The surface this binder covers on YtxJ, a bacillithiol system protein from Sphingobacterium, has two parts. One is a helical face that mixes hydrophobic and polar side chains, and beside it lies an acidic stretch that is mostly loop. The 91-residue minibinder lays its third helix across both, with helix 2 at the acidic edge and helix 4 at the opposite one.

Target sequence: MNWVPLNNLDQLQQILDSQQVCAIFKHSTTCGISGMAKKNFERFANLSDKSYDVYYLDLLAFREISNQIASIWHIQHQSPQLLILQGDTCIFNASHGEIDFDDLVTYLK

Starting binder: MNARELILDLFRRAETMTKAERRRLMRENFDELLDLLRERFPDASEGEIKSYGYYFEFIFLNFFNYREAGLVEAHREVSQMKRDFLDFVSQ

Computed backbone of the complex, before any changes:
């Protein structure tokens, strides 16, 4: 899988303008649960034959982007959080220990 | 019932469940777990109690997910985390 840094608001506009299903992984580098969730996600990704692009949002560095995500897609912020988006719709949302690579596979086929 | 007893019961019940059923089981029992953790740790803040709950949620769900995926080292690690958490909540 490929982590794509989400570090500017133009990327959010690109997601909104695209009809392509996109994934965003929101992560806090100082949160132990967030680190475990990211490691867990990577473990299952390494078993997959298919490579997936997933946006990675560093919550400490890019609070404004996180705030805009919550506003645009009408979601409650959580840390860590996996979002699956299509256009202006959040089609899937999981947080903490419920974050599961199988959900990524299901939605990004 | 105390936190240790609920935790052992959840693991026992989950042995025959699918991933979706285990997610539901955890969600249905999360508030009770938090209540029992508050009883065990009366001086802990609500933030600390929630952190304990989410930490347990990670252990519980991924114990089965790692085992089912054949991730032997990851399953060994989370199994140790399970034992440590049980000790942590025990009286």
């Amino acid at each position: 899988m490929n982590w794509v840094p989400l570090n500017n608001l133009d990327q959010l506009q690109q997601i909104l303008d695209s009809q392509q299903v996109c994934a965003i992984f929101k992560h806090s580098t100082t949160c132990g649960i967030s680190g475990m969730a990211k490691k867990n996600f990577e473990r299952f990704a390494n078993l997959s034959d298919k490579s997936y692009d997933v946006y990675y949002l560093d919550l400490l560095a890019f609070r404004e982007i996180s705030n805009q995500i919550a506003s645009i897609w009408h979601i409650q912020h959580q840390s860590p959080q996996l979002l699956i988006l299509q256009g202006d719709t959040c089609i899937f949302n999981a947080s903490h220990g419920e974050i599961d690579f199988d959900d990524l596979v299901t939605y990004l086929k | 019932m105390n936190a240790r007893e609920l935790i052992l019961d959840l693991f026992r019940r989950a042995e025959t469940m699918t991933k979706a059923e285990r997610r539901r089981l955890m969600r249905e029992n999360f508030d009770e777990l938090l209540d029992l953790l508050r009883e065990r740790f009366p001086d802990a803040s609500e933030g600390e109690i929630k952190s304990y709950g989410y930490y347990f949620e990670f252990i519980f769900l991924n114990f089965f997910n790692y085992r089912e995926a054949g991730l032997v080292e990851a399953h060994r690690e989370v199994s140790q985390m399970k034992r440590d958490f049980l000790d942590f909540v025990s009286q």

All structures here, and all judgments of whether binding rises, falls or holds, are computed rather than measured. Each mutant is built on and compared with the template, the best design so far, which at first is the starting binder. Mutations always refer to the binder.

## Mutant 1

R27W, Y54S and N62L together give a predicted verdict of severely impaired binding. In the template, Arg27 forms a salt bridge with the target's Glu98, Tyr54 rests against its His96, and Asn62 hydrogen-bonds to its Asn40. The replacements remove a charge, a ring and an amide, respectively. The mutant has no reliable pose, and the losses cannot be weighed separately.

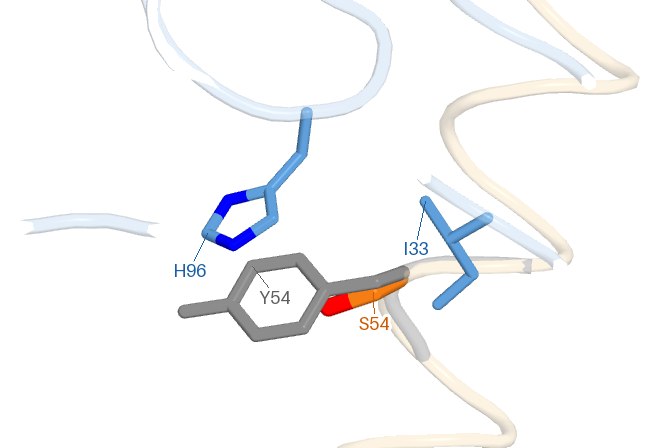
Y54S overlaid on the template's pose near target Ile33 and His96, with the old side chain gray, the new one orange and target residues blue. Here and below, any dashes link polar atoms that lie close in one sampled model; the description keeps to bonds found in a majority of the models.

## Mutant 2

The Y54L, F58L, Y66L mutant is predicted to bind more weakly than the template. These helix 3 rings lie against the target: Tyr54 on His96, Phe58 on Met36 and Asn40, and Tyr66 on Asn40, Arg43 and Phe44. Leucine cannot make Tyr66's hydrogen bonds to target Asn40 and Arg43, and the docking becomes uncertain. Hydrophobicity alone seems insufficient somewhere in this set.

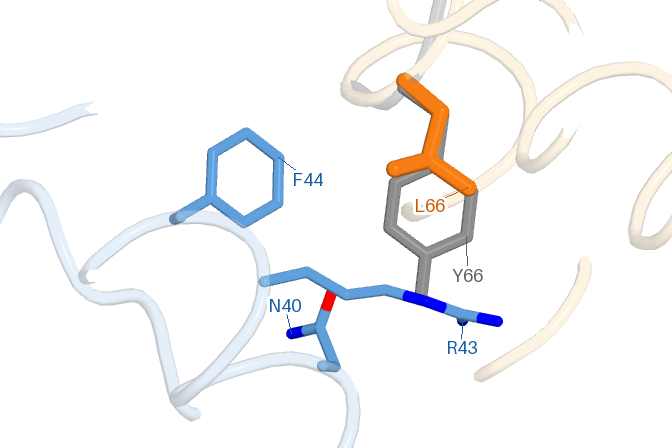
Y66L overlaid on the template's pose, with target Asn40, Arg43 and Phe44.

## Mutant 3

Combining K19R, N62G and A74N lowers predicted affinity. Arginine keeps the charge with which Lys19 pairs with target Asp100 and Asp102, while asparagine adds polarity where Ala74 touches target Arg43. Glycine removes Asn62's hydrogen bond and tends to loosen a helix, making it a plausible culprit, but there is no dependable model of the complex to check.

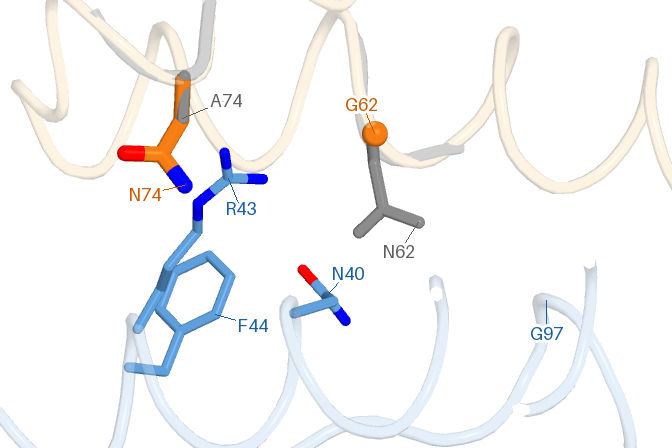
A74N and N62G overlaid on the template's pose, with target Asn40, Arg43, Phe44 and Gly97.

## Mutant 4

For A74P, the computed verdict is roughly equivalent binding. Proline sits against the target's Arg43 just as alanine does, and it is probably tolerated because this position is near the start of helix 4, where its missing backbone NH matters little. Elsewhere, the binder's Lys19 keeps its salt bridges but no longer packs against target Asp100. The template stays.

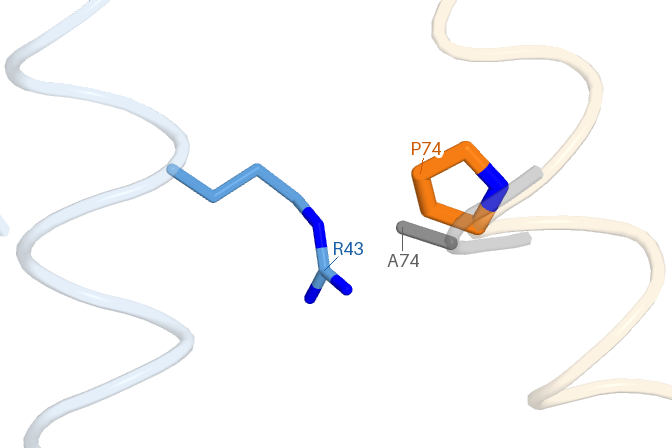
A74P beside target Arg43.

## Mutant 5

The Y55H mutant is predicted to bind about as well as the template. Histidine takes over tyrosine's contact with target Met36, suggesting that a smaller, more polar ring suffices. Lys19 again loses its packing against target Asp100, at no apparent cost. The mutation is not carried forward.

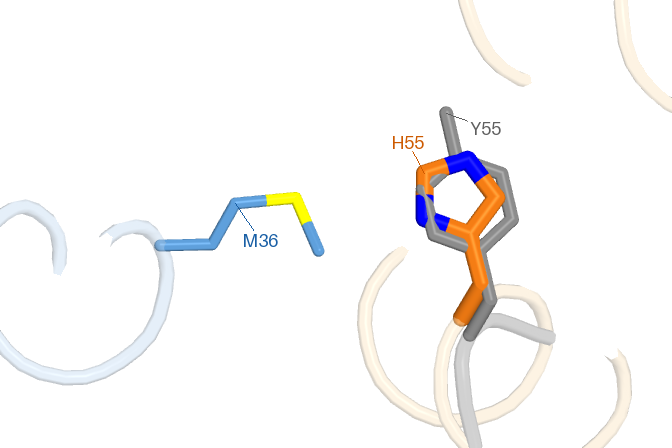
Y55H beside target Met36.

## Mutant 6

Pairing Y66Q with A74W raises predicted affinity, and this becomes the template. Gln66 keeps tyrosine's hydrogen bond to target Asn40 and its packing on Phe44, while giving up the contacts with Arg43. Trp74 lies against that arginine, as alanine did, but offers a broad ring of the kind that suits a guanidinium group. The binder's Phe58 also gains contact with target Gly97. Either mutation could supply the gain, but position 66 evidently need not be aromatic.

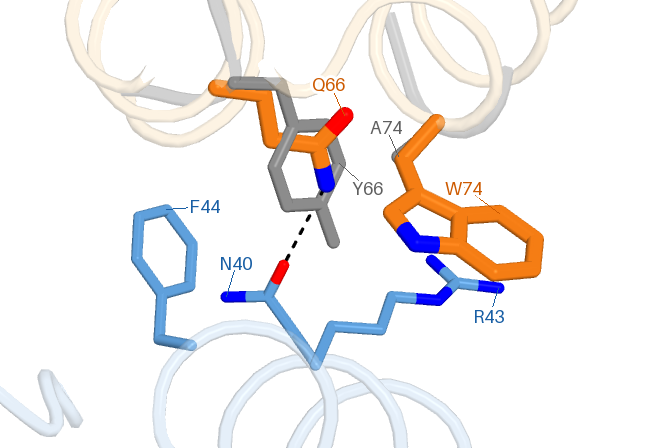
Y66Q and A74W with target Asn40, Arg43 and Phe44.

## Mutant 7

With E77I, the prediction is a greatly impaired binder. Glu77, on helix 4, forms a salt bridge with the target's Arg43. Isoleucine offers that arginine neither charge nor hydrogen bonds, and no convincing pose remains. Since this is a single mutation, it is good reason to infer that the ion pair helps anchor this end of the interface.

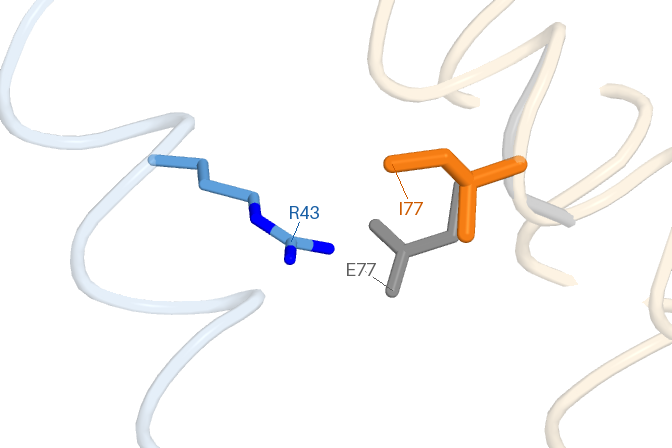
E77I overlaid on the template's pose, beside target Arg43.

## Mutant 8

The F58W, Q66N mutant is expected to bind far more weakly than the template. Phe58 fits among target Met36, Asn40 and Gly97, where tryptophan may be too bulky. Asparagine keeps Gln66's amide but is a methylene shorter, and may fall short of target Asn40 and Phe44. The modelled placement is too uncertain to tell these explanations apart.

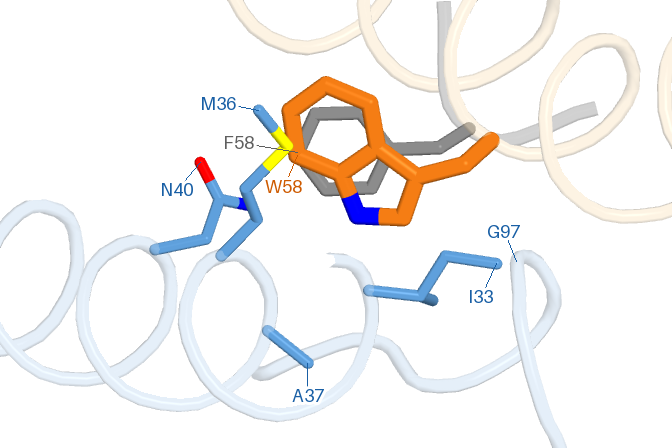
F58W among target Ile33, Met36, Ala37, Asn40 and Gly97.

## Mutant 9

Together, R27Q and N62D sharply lower predicted affinity. Glutamine cannot reproduce Arg27's salt bridge to target Glu98. Aspartate has the shape of Asn62, the partner of target Asn40, but cannot donate a hydrogen bond. Both also make the binder more negative near an acidic loop, which may be why it finds no settled pose.

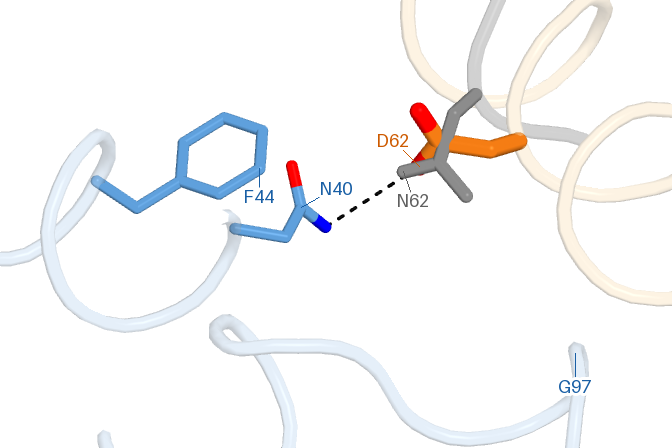
N62D with target Asn40, Phe44 and Gly97.

## Mutant 10

For E57H, L61Q and A69W, the computed verdict is heavily impaired binding. Along helix 3 of the template, Glu57 hydrogen-bonds to the backbone of target Gly97, Leu61 leans on target Glu98, and Ala69 meets target Phe44. Histidine changes the hydrogen-bond geometry, glutamine makes a greasy contact polar, and tryptophan may overfill a close approach. Without a trustworthy pose, none can be singled out.

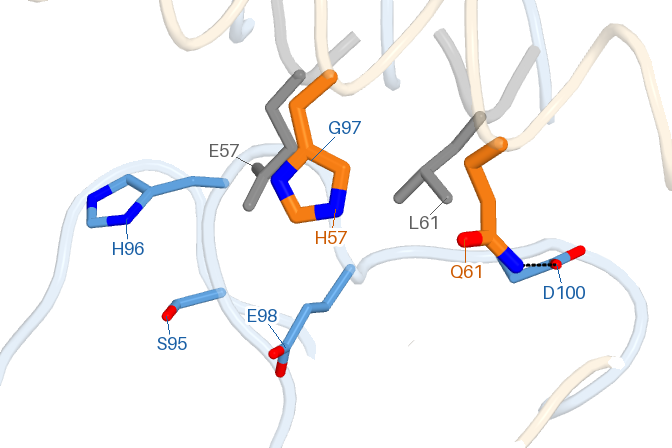
E57H and L61Q with target Ser95, His96, Gly97, Glu98 and Asp100.

## Mutant 11

The R23N, Q66N mutant is predicted to be a much weaker binder than the template. Arg23 reaches from helix 2 to pair with target Asp100 and Asp103 and hydrogen-bond to the Glu98 backbone. Asparagine lacks both the length and the charge for this. The docking is again unresolved, and because Q66N has appeared only with other mutations, its own cost is unknown.

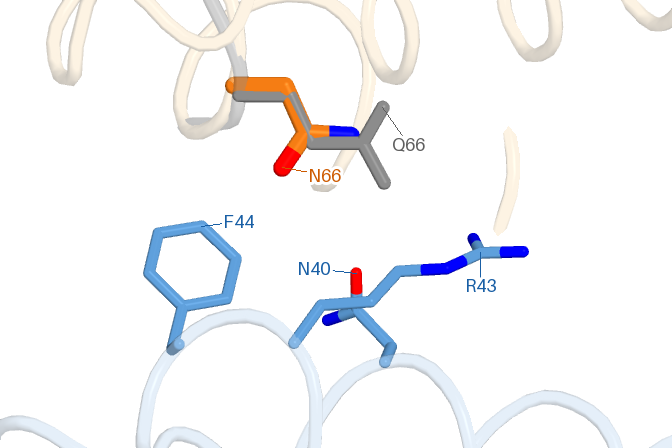
Q66N overlaid on the template's pose, with target Asn40, Arg43 and Phe44.

## Mutant 12

On its own, E57Q raises predicted affinity and gives a new template. Glu57 hydrogen-bonds to the backbone of target Gly97, but in doing so holds a negative charge close to target Glu98. Glutamine keeps the hydrogen bond and sheds the charge. It also loses the packing against Gly97, so relief of repulsion is the likeliest source of the gain.

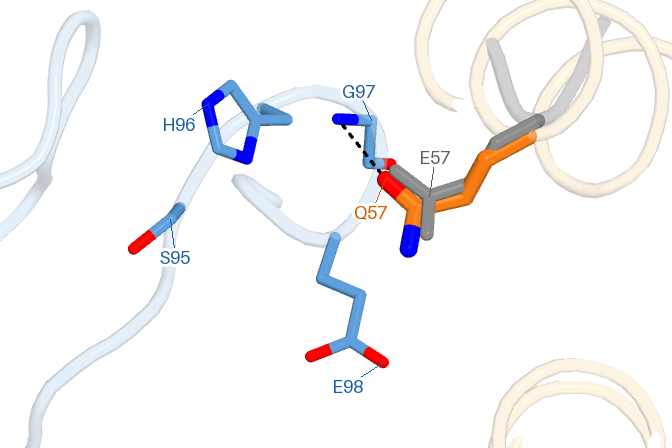
E57Q with target Ser95, His96, Gly97 and Glu98.

## Mutant 13

L71E with E77Q yields, by prediction, a badly impaired binder with no well-defined pose. Leu71, in the loop between helices 3 and 4, covers target Phe44 and Leu47, a hydrophobic patch ill suited to glutamate. Glutamine at 77 neutralizes the partner of target Arg43. The acid-to-amide swap that helps at position 57 here removes an attraction, though either mutation could account for the drop.

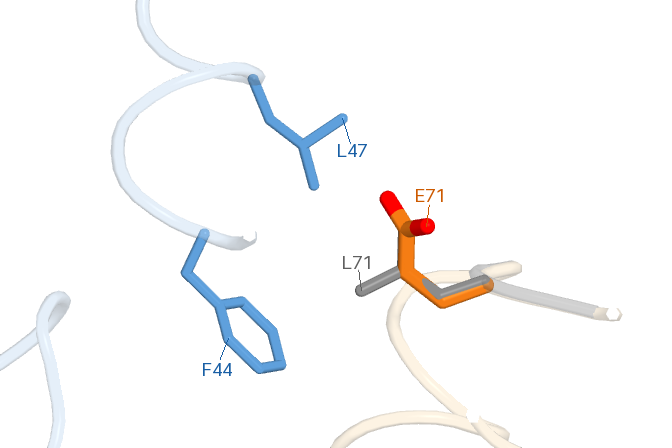
L71E overlaid on the template's pose, with target Phe44 and Leu47.

## Mutant 14

The L71Y mutant is expected to bind much more weakly than the template. Tyrosine is largely hydrophobic, yet putting it in place of the leucine on target Phe44 and Leu47 leaves no credible docking. The patch seems to select for shape, and a long, flat ring with a hydroxyl may not fit where a compact, branched side chain does.

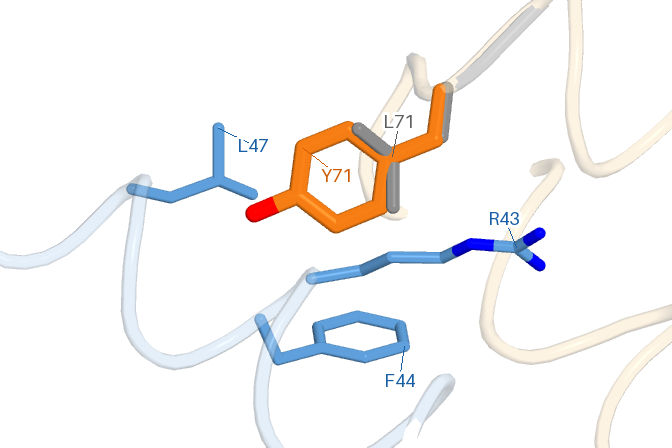
L71Y overlaid on the template's pose, with target Arg43, Phe44 and Leu47.

## Mutant 15

F58P lowers predicted affinity steeply, leaving the binder's position undetermined. It removes the ring that spans target Met36, Asn40 and Gly97, linking the helical face to the loop. Proline may also distort helix 3, so lost packing and a disturbed backbone could both contribute.

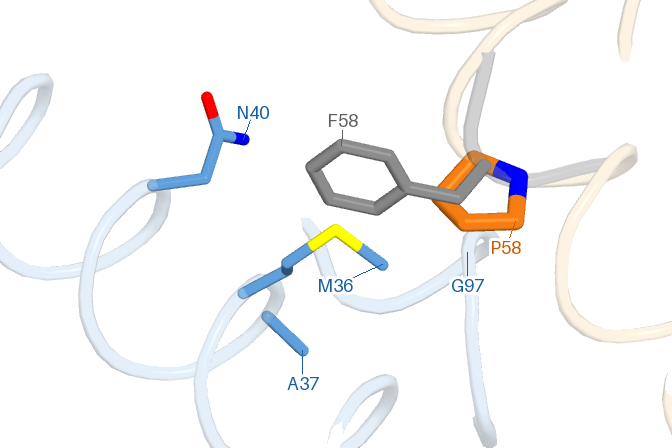
F58P overlaid on the template's pose, with target Met36, Ala37, Asn40 and Gly97.

## Mutant 16

For Y54R, F58Y and L71A, the predicted verdict is strongly impaired binding. Arginine replaces the ring against target His96, tyrosine adds a hydroxyl to Phe58's central site, and alanine is probably too short to cover target Phe44 and Leu47. No pose is convincing enough to apportion blame, although the outcome agrees with earlier changes at these positions.

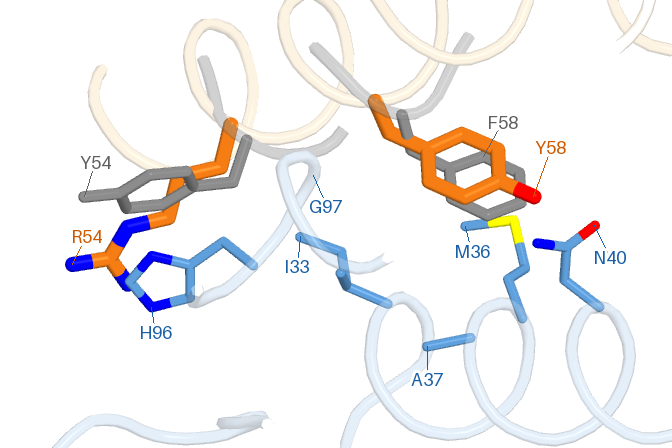
F58Y and Y54R with target Ile33, Met36, Ala37, Asn40, His96 and Gly97.

## Mutant 17

The W74P, M81K mutant is predicted to bind more strongly than the template, and replaces it. Pro74 keeps the contact with target Arg43, so a large ring is not required there. Lys81, on helix 4, only grazes target Met36, against which methionine had packed, while Phe58 gains contact with target Ala37. A subtle reseating is possible, but the contacts do not clearly explain the gain or assign it to either mutation.

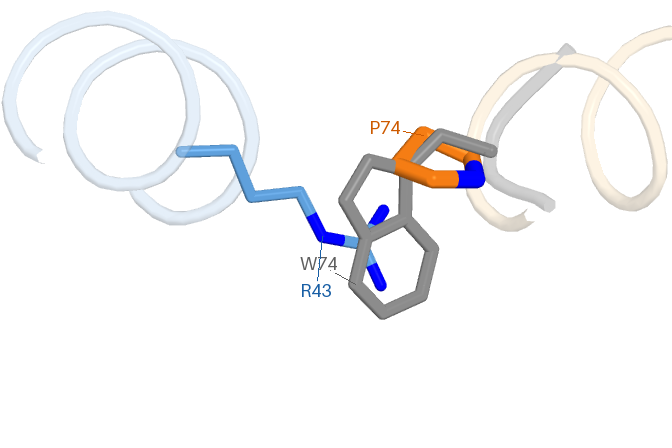
W74P beside target Arg43.

## Mutant 18

Combining I7L, Y55H and V78I raises predicted affinity, and all three are kept. His55 retains tyrosine's contact with target Met36 and adds Ile33, while the binder's Asn62 gains a hydrogen bond to the backbone of target Gly97. Positions 7 and 78, in helices 1 and 4, make no persistent target contact before or after, but might adjust the binder's own packing. Y55H alone was neutral on the starting binder, so it cannot simply be given the credit.

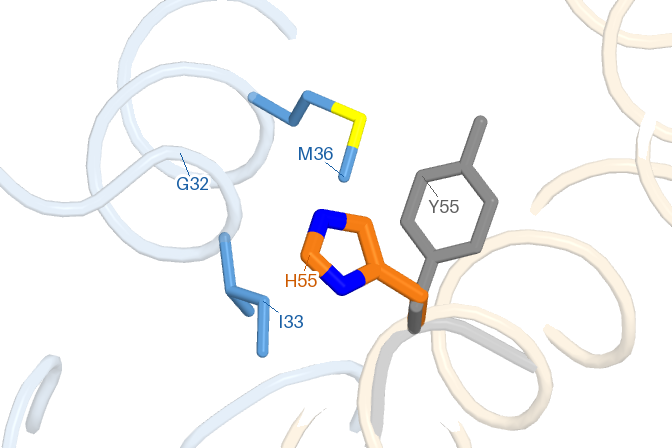
Y55H with target Gly32, Ile33 and Met36.

## What the target wants

Mutant 18 is the best design overall, with a confidently modelled interface and far better predicted binding than the start. It carries I7L, Y55H, E57Q, Y66Q, A74P, V78I and M81K.

Final binder: MNARELLLDLFRRAETMTKAERRRLMRENFDELLDLLRERFPDASEGEIKSYGYHFQFIFLNFFNQREAGLVEPHREISQKKRDFLDFVSQ

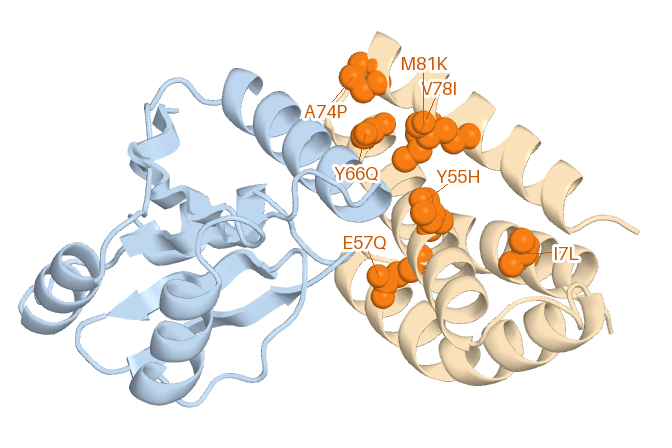
The final complex, with the target pale blue, the binder pale orange and side chains that differ from the start as orange spheres.

On the target's helical face, the predictions favor closely fitted side chains. The binder's Phe58 sits centrally among target Met36, Ala37, Asn40 and Gly97. Beside it, Tyr54 covers target Ile33 and His96, and His55 covers Ile33 and Met36. Ala69 and Leu71 meet target Phe44, with the leucine also reaching Leu47. The amides of Asn62 and Gln66 supply hydrogen bonds to target Asn40, while position 74 is permissive, accepting alanine, tryptophan or proline.

At the edges, they favor complementary charge: Lys19, Arg23 and Arg27 facing the target's Glu98, Asp100, Asp102 and Asp103, and Glu77 facing its Arg43. Position 57 does best with a neutral amide that bonds to the target's Gly97 backbone, next to Leu61 lying against Glu98.

The clearest things to avoid, each shown by a single mutation, are an acid at 57, proline at 58, tyrosine at 71 and isoleucine in place of the acid at 77. On the weaker evidence of combined mutations, the predictions also discourage removing the arginines at 23 and 27, shortening Gln66, or otherwise replacing Tyr54, Phe58, Asn62 and Leu71.